# Nanobody mutations against a Sphaerotilus JDVT-CTERM system CAAX-type protease

Target: MSSDAWWTTVQLLVIAPVLEEILWRAGLHETLLQRSQWPAARINLAVAFTFALAHGLRTPGSLWAWLTLLPAGYIGLLYQRRRQLLPCIVAHAAMNALWLGVTPSFP

Starting nanobody, numbered sequentially along the chain: QVQLQESGGGLVQAGGSLRLSCAASGSLSMFARLGWYRQAPGKQRELVAVIRLDRTRYADSVKGRFTISRDNAKNTVYLQMDSLRPEDTAVYYCNALKVNLGYSEYWGQGTQVTVSS

All structures and binding effects here are computed, not measured, and may be mistaken.

## Step 1: N100->D

The binder's N100, in CDR3, hydrogen-bonds to target E20, H55, H92 and N96. In what direction, if any, would N100->D move predicted binding?

Upward, and the variant becomes the incumbent, the design to beat. D100 keeps the bonds to H55, H92 and N96 and packs against H55. A carboxylate may suit the histidines well enough to offset the nearby negative charge of E20.

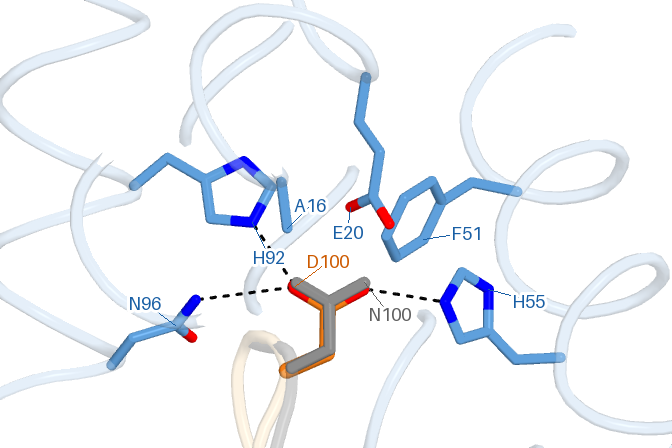
N100->D near target E20, H55 and H92, with the old side chain gray, the new one orange and target residues blue. These views use one predicted model apiece and draw its polar contacts as dashes; only those that persist from model to model count as bonds in the text.

## Step 2: L101->M

The binder's L101, in CDR3, sits in a pocket of target F51, P71, A72, I75, H92 and M95. Is predicted binding enhanced by L101->M?

No, it is essentially unaltered, so L101 stays. Methionine meets the same residues, suggesting that either hydrophobic side chain fits.

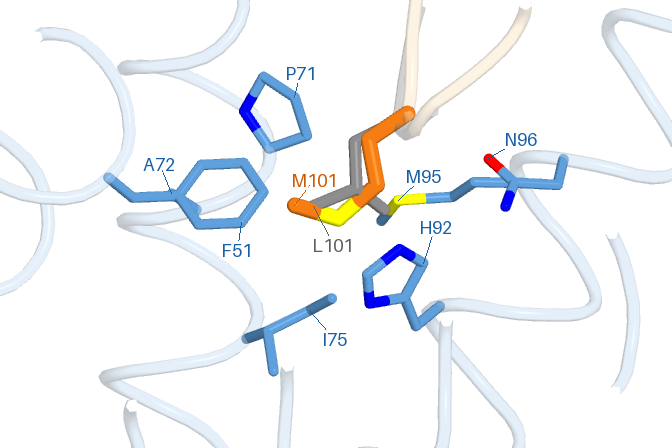
L101->M among target F51, I75 and M95.

## Step 3: R52->H

In CDR2, the binder's R52 hydrogen-bonds to the backbone of target L100 and touches S105. What does R52->H do to predicted affinity?

It raises it, and H52 joins the incumbent. Histidine keeps the backbone bond, adds a bond to target T103 and packs against L100, T103 and P104. The compact ring probably nestles here better than a long arginine.

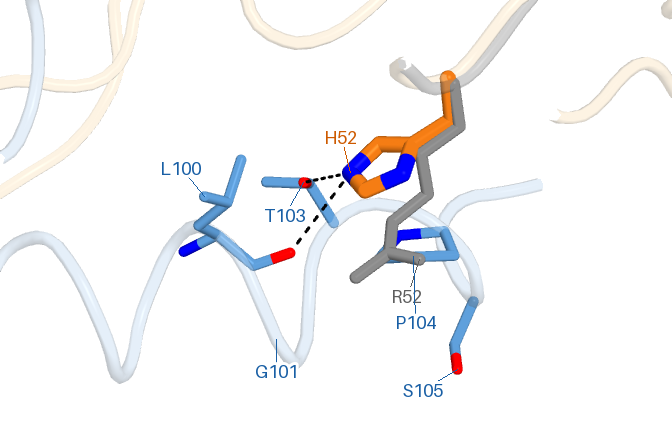
R52->H beside target L100, T103 and P104.

## Step 4: L97->H

The binder's L97, in CDR3, rests against target T103 and F106. How does L97->H look for modelled binding?

Unremarkable: binding is about the same, and L97 stays. Histidine makes no lasting target contact, but new packing elsewhere, including binder M30 on target Q11, may compensate.

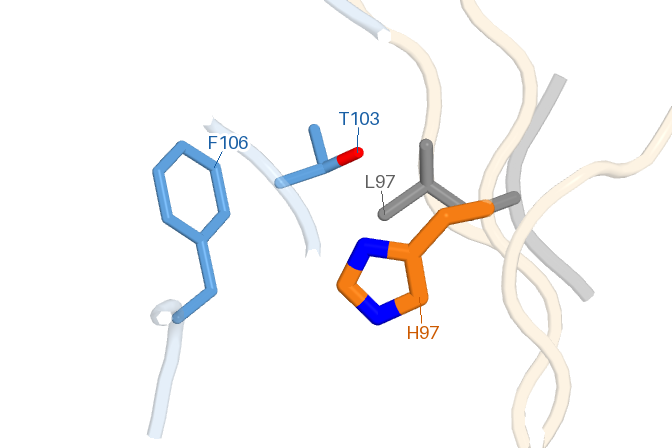
L97->H near target T103 and F106.

## Step 5: L97->I and L101->M

The binder's L97 touches target T103 and F106, while its L101 fills the F51 pocket. Which direction does predicted binding move with L97->I and L101->M together?

Upward, and both are carried forward. I97 touches only T103, and M101 keeps leucine's contacts. L101->M alone was neutral on an earlier incumbent, hinting at I97 or the pairing, but L97->I is not tested alone and the contacts offer no clear explanation.

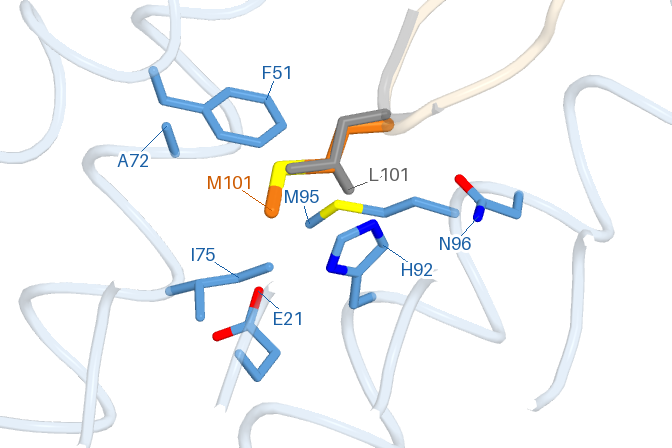
L101->M near target F51, H92 and M95.

## Step 6: Y103->P

The binder's Y103, in CDR3, lies against target W64, W99 and F106. How would binding shift if the binder took on Y103->P?

It is predicted to hold level, so Y103 stays. Proline loses W64 but still reaches W99 and F106, which suggests that an aromatic ring is dispensable here.

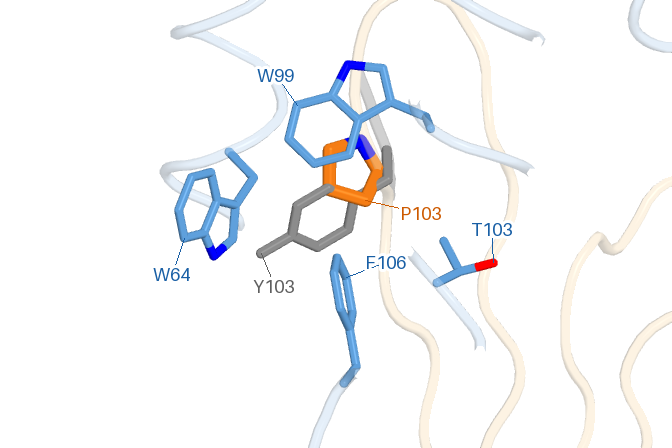
Y103->P among target W64, W99 and F106.

## Step 7: F31->T

In CDR1, the binder's F31 only grazes target T8. Which way, if any, would F31->T move predicted binding?

Sharply downward, and the incumbent stands. No reliable bound arrangement emerges. So light a contact cannot explain this; the phenylalanine may instead support the loop's shape.

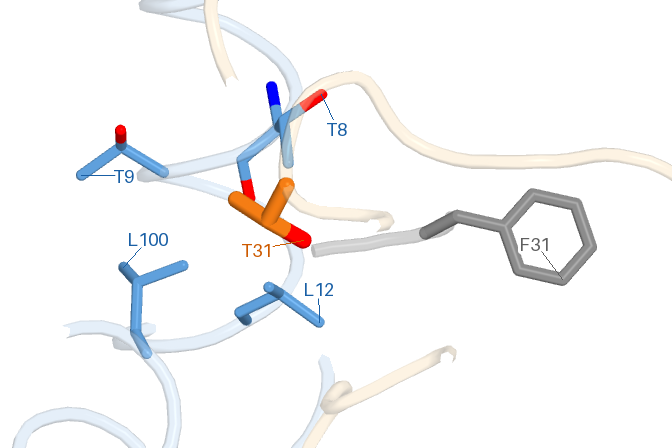
F31->T, laid onto the earlier design's pose, near target T8 and L12.

## Step 8: M30->G

The binder's M30, also in CDR1, brushes target Q11 and L12. Does M30->G enhance predicted binding?

No, it diminishes it, so M30 stays. Glycine remains in marginal contact with target T8, Q11 and L12. Removing the side chain may loosen the loop and forfeit some hydrophobic cover.

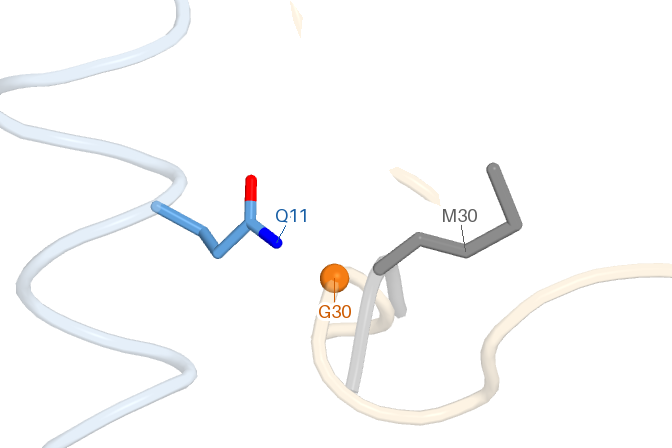
M30->G beside target Q11.

## Step 9: R33->T and Y103->K

The binder's R33, in CDR1, hydrogen-bonds to the backbone of target T103, P104 and F106, while its Y103 touches target W64, W99 and F106. What do R33->T and Y103->K together do to predicted affinity?

They lower it, and neither is kept. T33 merely touches target P104, K103 retains only W99, and binder Y37 loses target P107. Losing arginine's backbone bonds is a plausible cause, but lysine among aromatic residues could also hurt, and neither mutation is isolated.

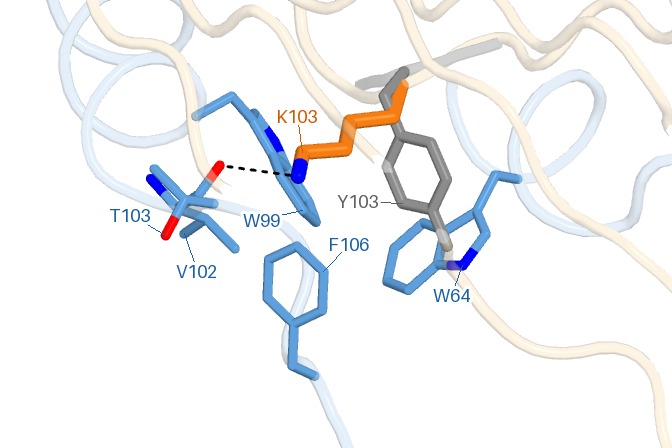
Y103->K near target W64, W99 and F106.

## Step 10: D100->H

The binder's D100 hydrogen-bonds to target H55 and H92, close to E20. How does D100->H look in the predictions?

Neutral, with binding about the same and D100 retained. Histidine gives up those bonds and packs against target H55 and T68. That packing, with relief from repulsion by E20, may balance the loss.

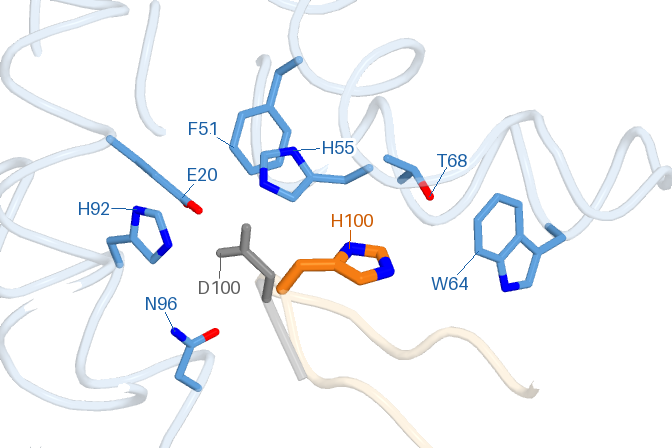
D100->H near target E20, H55, T68 and H92.

## Step 11: Y106->R

The binder's Y106, at the end of CDR3, touches target T59. Which direction does computed binding move with Y106->R?

Nowhere; it stays flat, and Y106 remains. Arginine loses T59 and approaches the like charge of target R58. This position probably has room to absorb the mismatch.

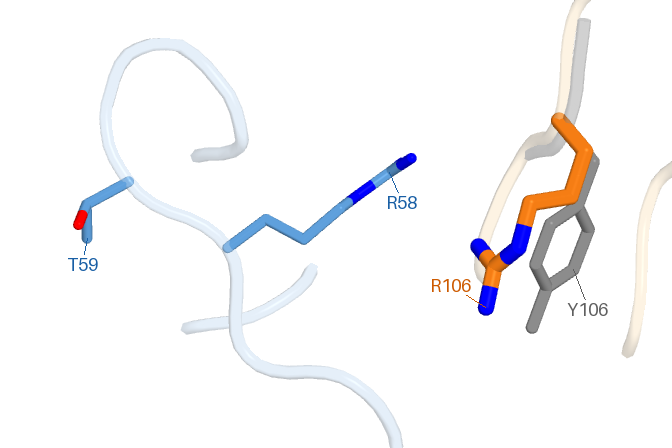
Y106->R beside target R58 and T59.

## Step 12: D100->K

The binder's D100 still bonds to target H55 and H92, with the acidic E20 nearby. How would binding shift if the binder took on D100->K?

It is predicted to weaken greatly, so D100 stays. No trustworthy complex is found. Although E20 offers an opposite charge, a long, positive lysine may fit poorly in a site that accepts the shorter asparagine, aspartate and histidine.

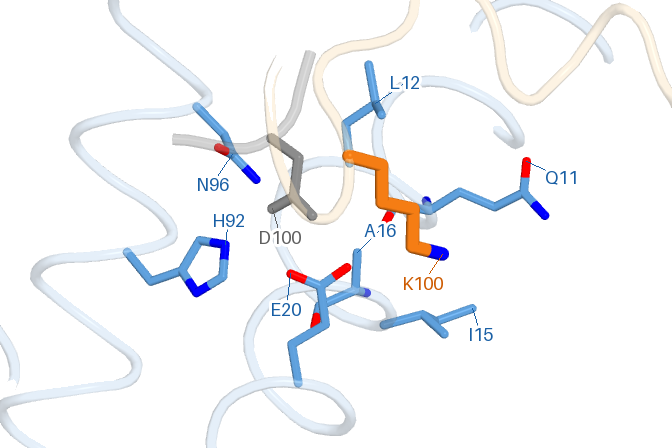
D100->K, laid onto the earlier design's pose, near target E20, H92 and N96.

## Step 13: S104->T

The binder's S104, in CDR3, skims target H55, R58 and T59. In what direction, if any, would S104->T move modelled binding?

In neither direction, and S104 stays. Threonine packs against T59, but its extra methyl group apparently adds too little to matter.

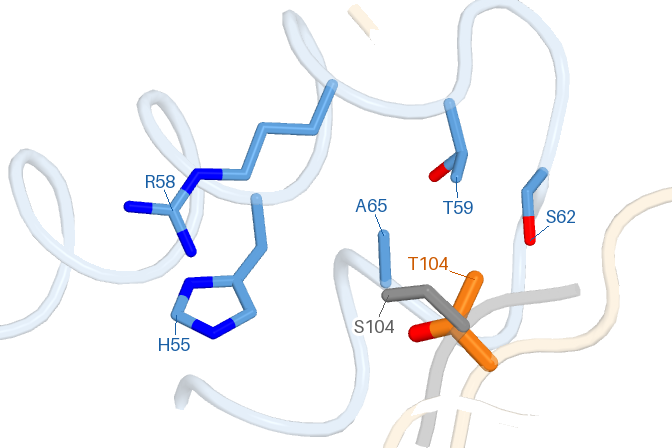
S104->T near target H55, R58 and T59.

## Step 14: S29->F

In CDR1, the binder's S29 hydrogen-bonds to target Q11 and, through its backbone, to T8. Is predicted binding enhanced by S29->F?

No, it is greatly diminished, and the incumbent stands. The variant cannot be placed on the target with confidence. Phenylalanine lacks serine's hydroxyl and probably crowds the target helix.

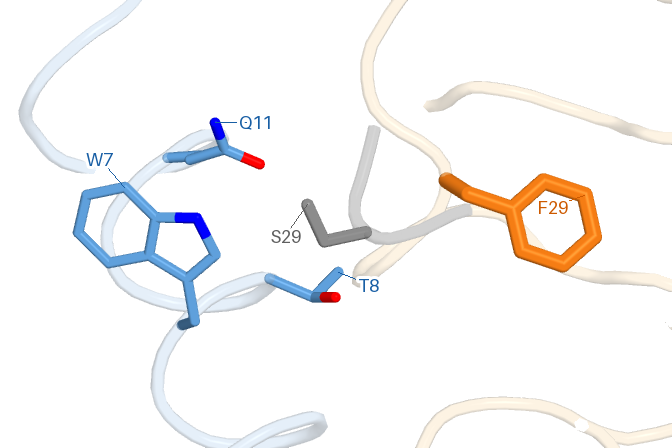
S29->F, laid onto the earlier design's pose, near target W7, T8 and Q11.

## Step 15: L53->A

The binder's L53, in CDR2, presses against target A5 and T8. What does L53->A do to predicted affinity?

It lowers it steeply, so L53 stays. No convincing binding mode remains. Alanine is likely too short to supply the hydrophobic packing that seats CDR2 against this helix.

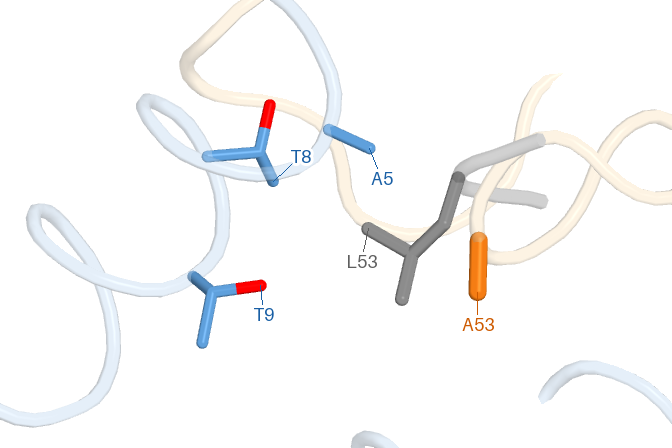
L53->A, laid onto the earlier design's pose, near target A5, T8 and T9.

## Step 16: A32->P

The binder's A32, in CDR1, makes only glancing contact with target L12, L100 and T103. How does A32->P look for predicted binding?

Promising: binding improves, and P32 is kept. Proline packs against target L12 and L100, while binder M30 settles onto L12 and A16. The ring may both fill a hydrophobic gap and stiffen the loop.

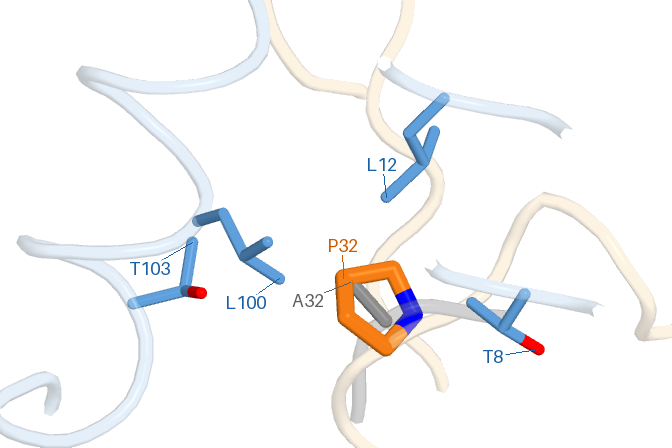
A32->P near target L12 and L100.

## The final design

The best design carries A32->P, R52->H, L97->I, N100->D and L101->M. Its interface is modelled with confidence, and it is predicted to bind far better than the starting nanobody.

Final sequence: QVQLQESGGGLVQAGGSLRLSCAASGSLSMFPRLGWYRQAPGKQRELVAVIHLDRTRYADSVKGRFTISRDNAKNTVYLQMDSLRPEDTAVYYCNAIKVDMGYSEYWGQGTQVTVSS

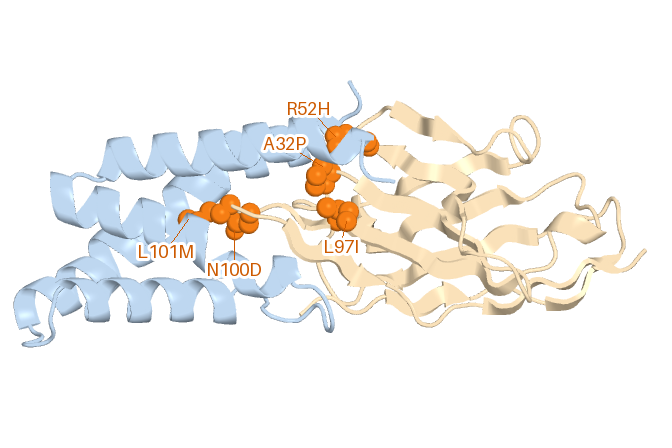
The whole final complex, with the target pale blue, the binder pale orange and side chains that differ from the start as orange spheres.

## What this target wants from a binder

In CDR3, the predictions favor a compact polar residue at binder position 100, facing target H55 and H92: aspartate beats asparagine, and histidine does about as well as aspartate. Leucine or methionine at binder 101 fills the hydrophobic pocket around target F51, and the best design pairs methionine with isoleucine at 97. Binder positions 103, 104 and 106 tolerate the single mutations tried, without gain.

Along the target helix bearing A5, T8 and L12, the predictions favor a small polar residue at binder 29, methionine at 30, phenylalanine at 31, proline at 32 and leucine at 53. Toward the target's C-terminal end, they favor histidine at binder 52 and, less certainly, arginine at 33 to bond with the backbone.

The predictions argue against lysine at binder 100, bulk at 29, smaller side chains at 30, 31 or 53, and R33->T combined with Y103->K. Even a residue with little target contact, such as the binder's F31, can be costly to replace.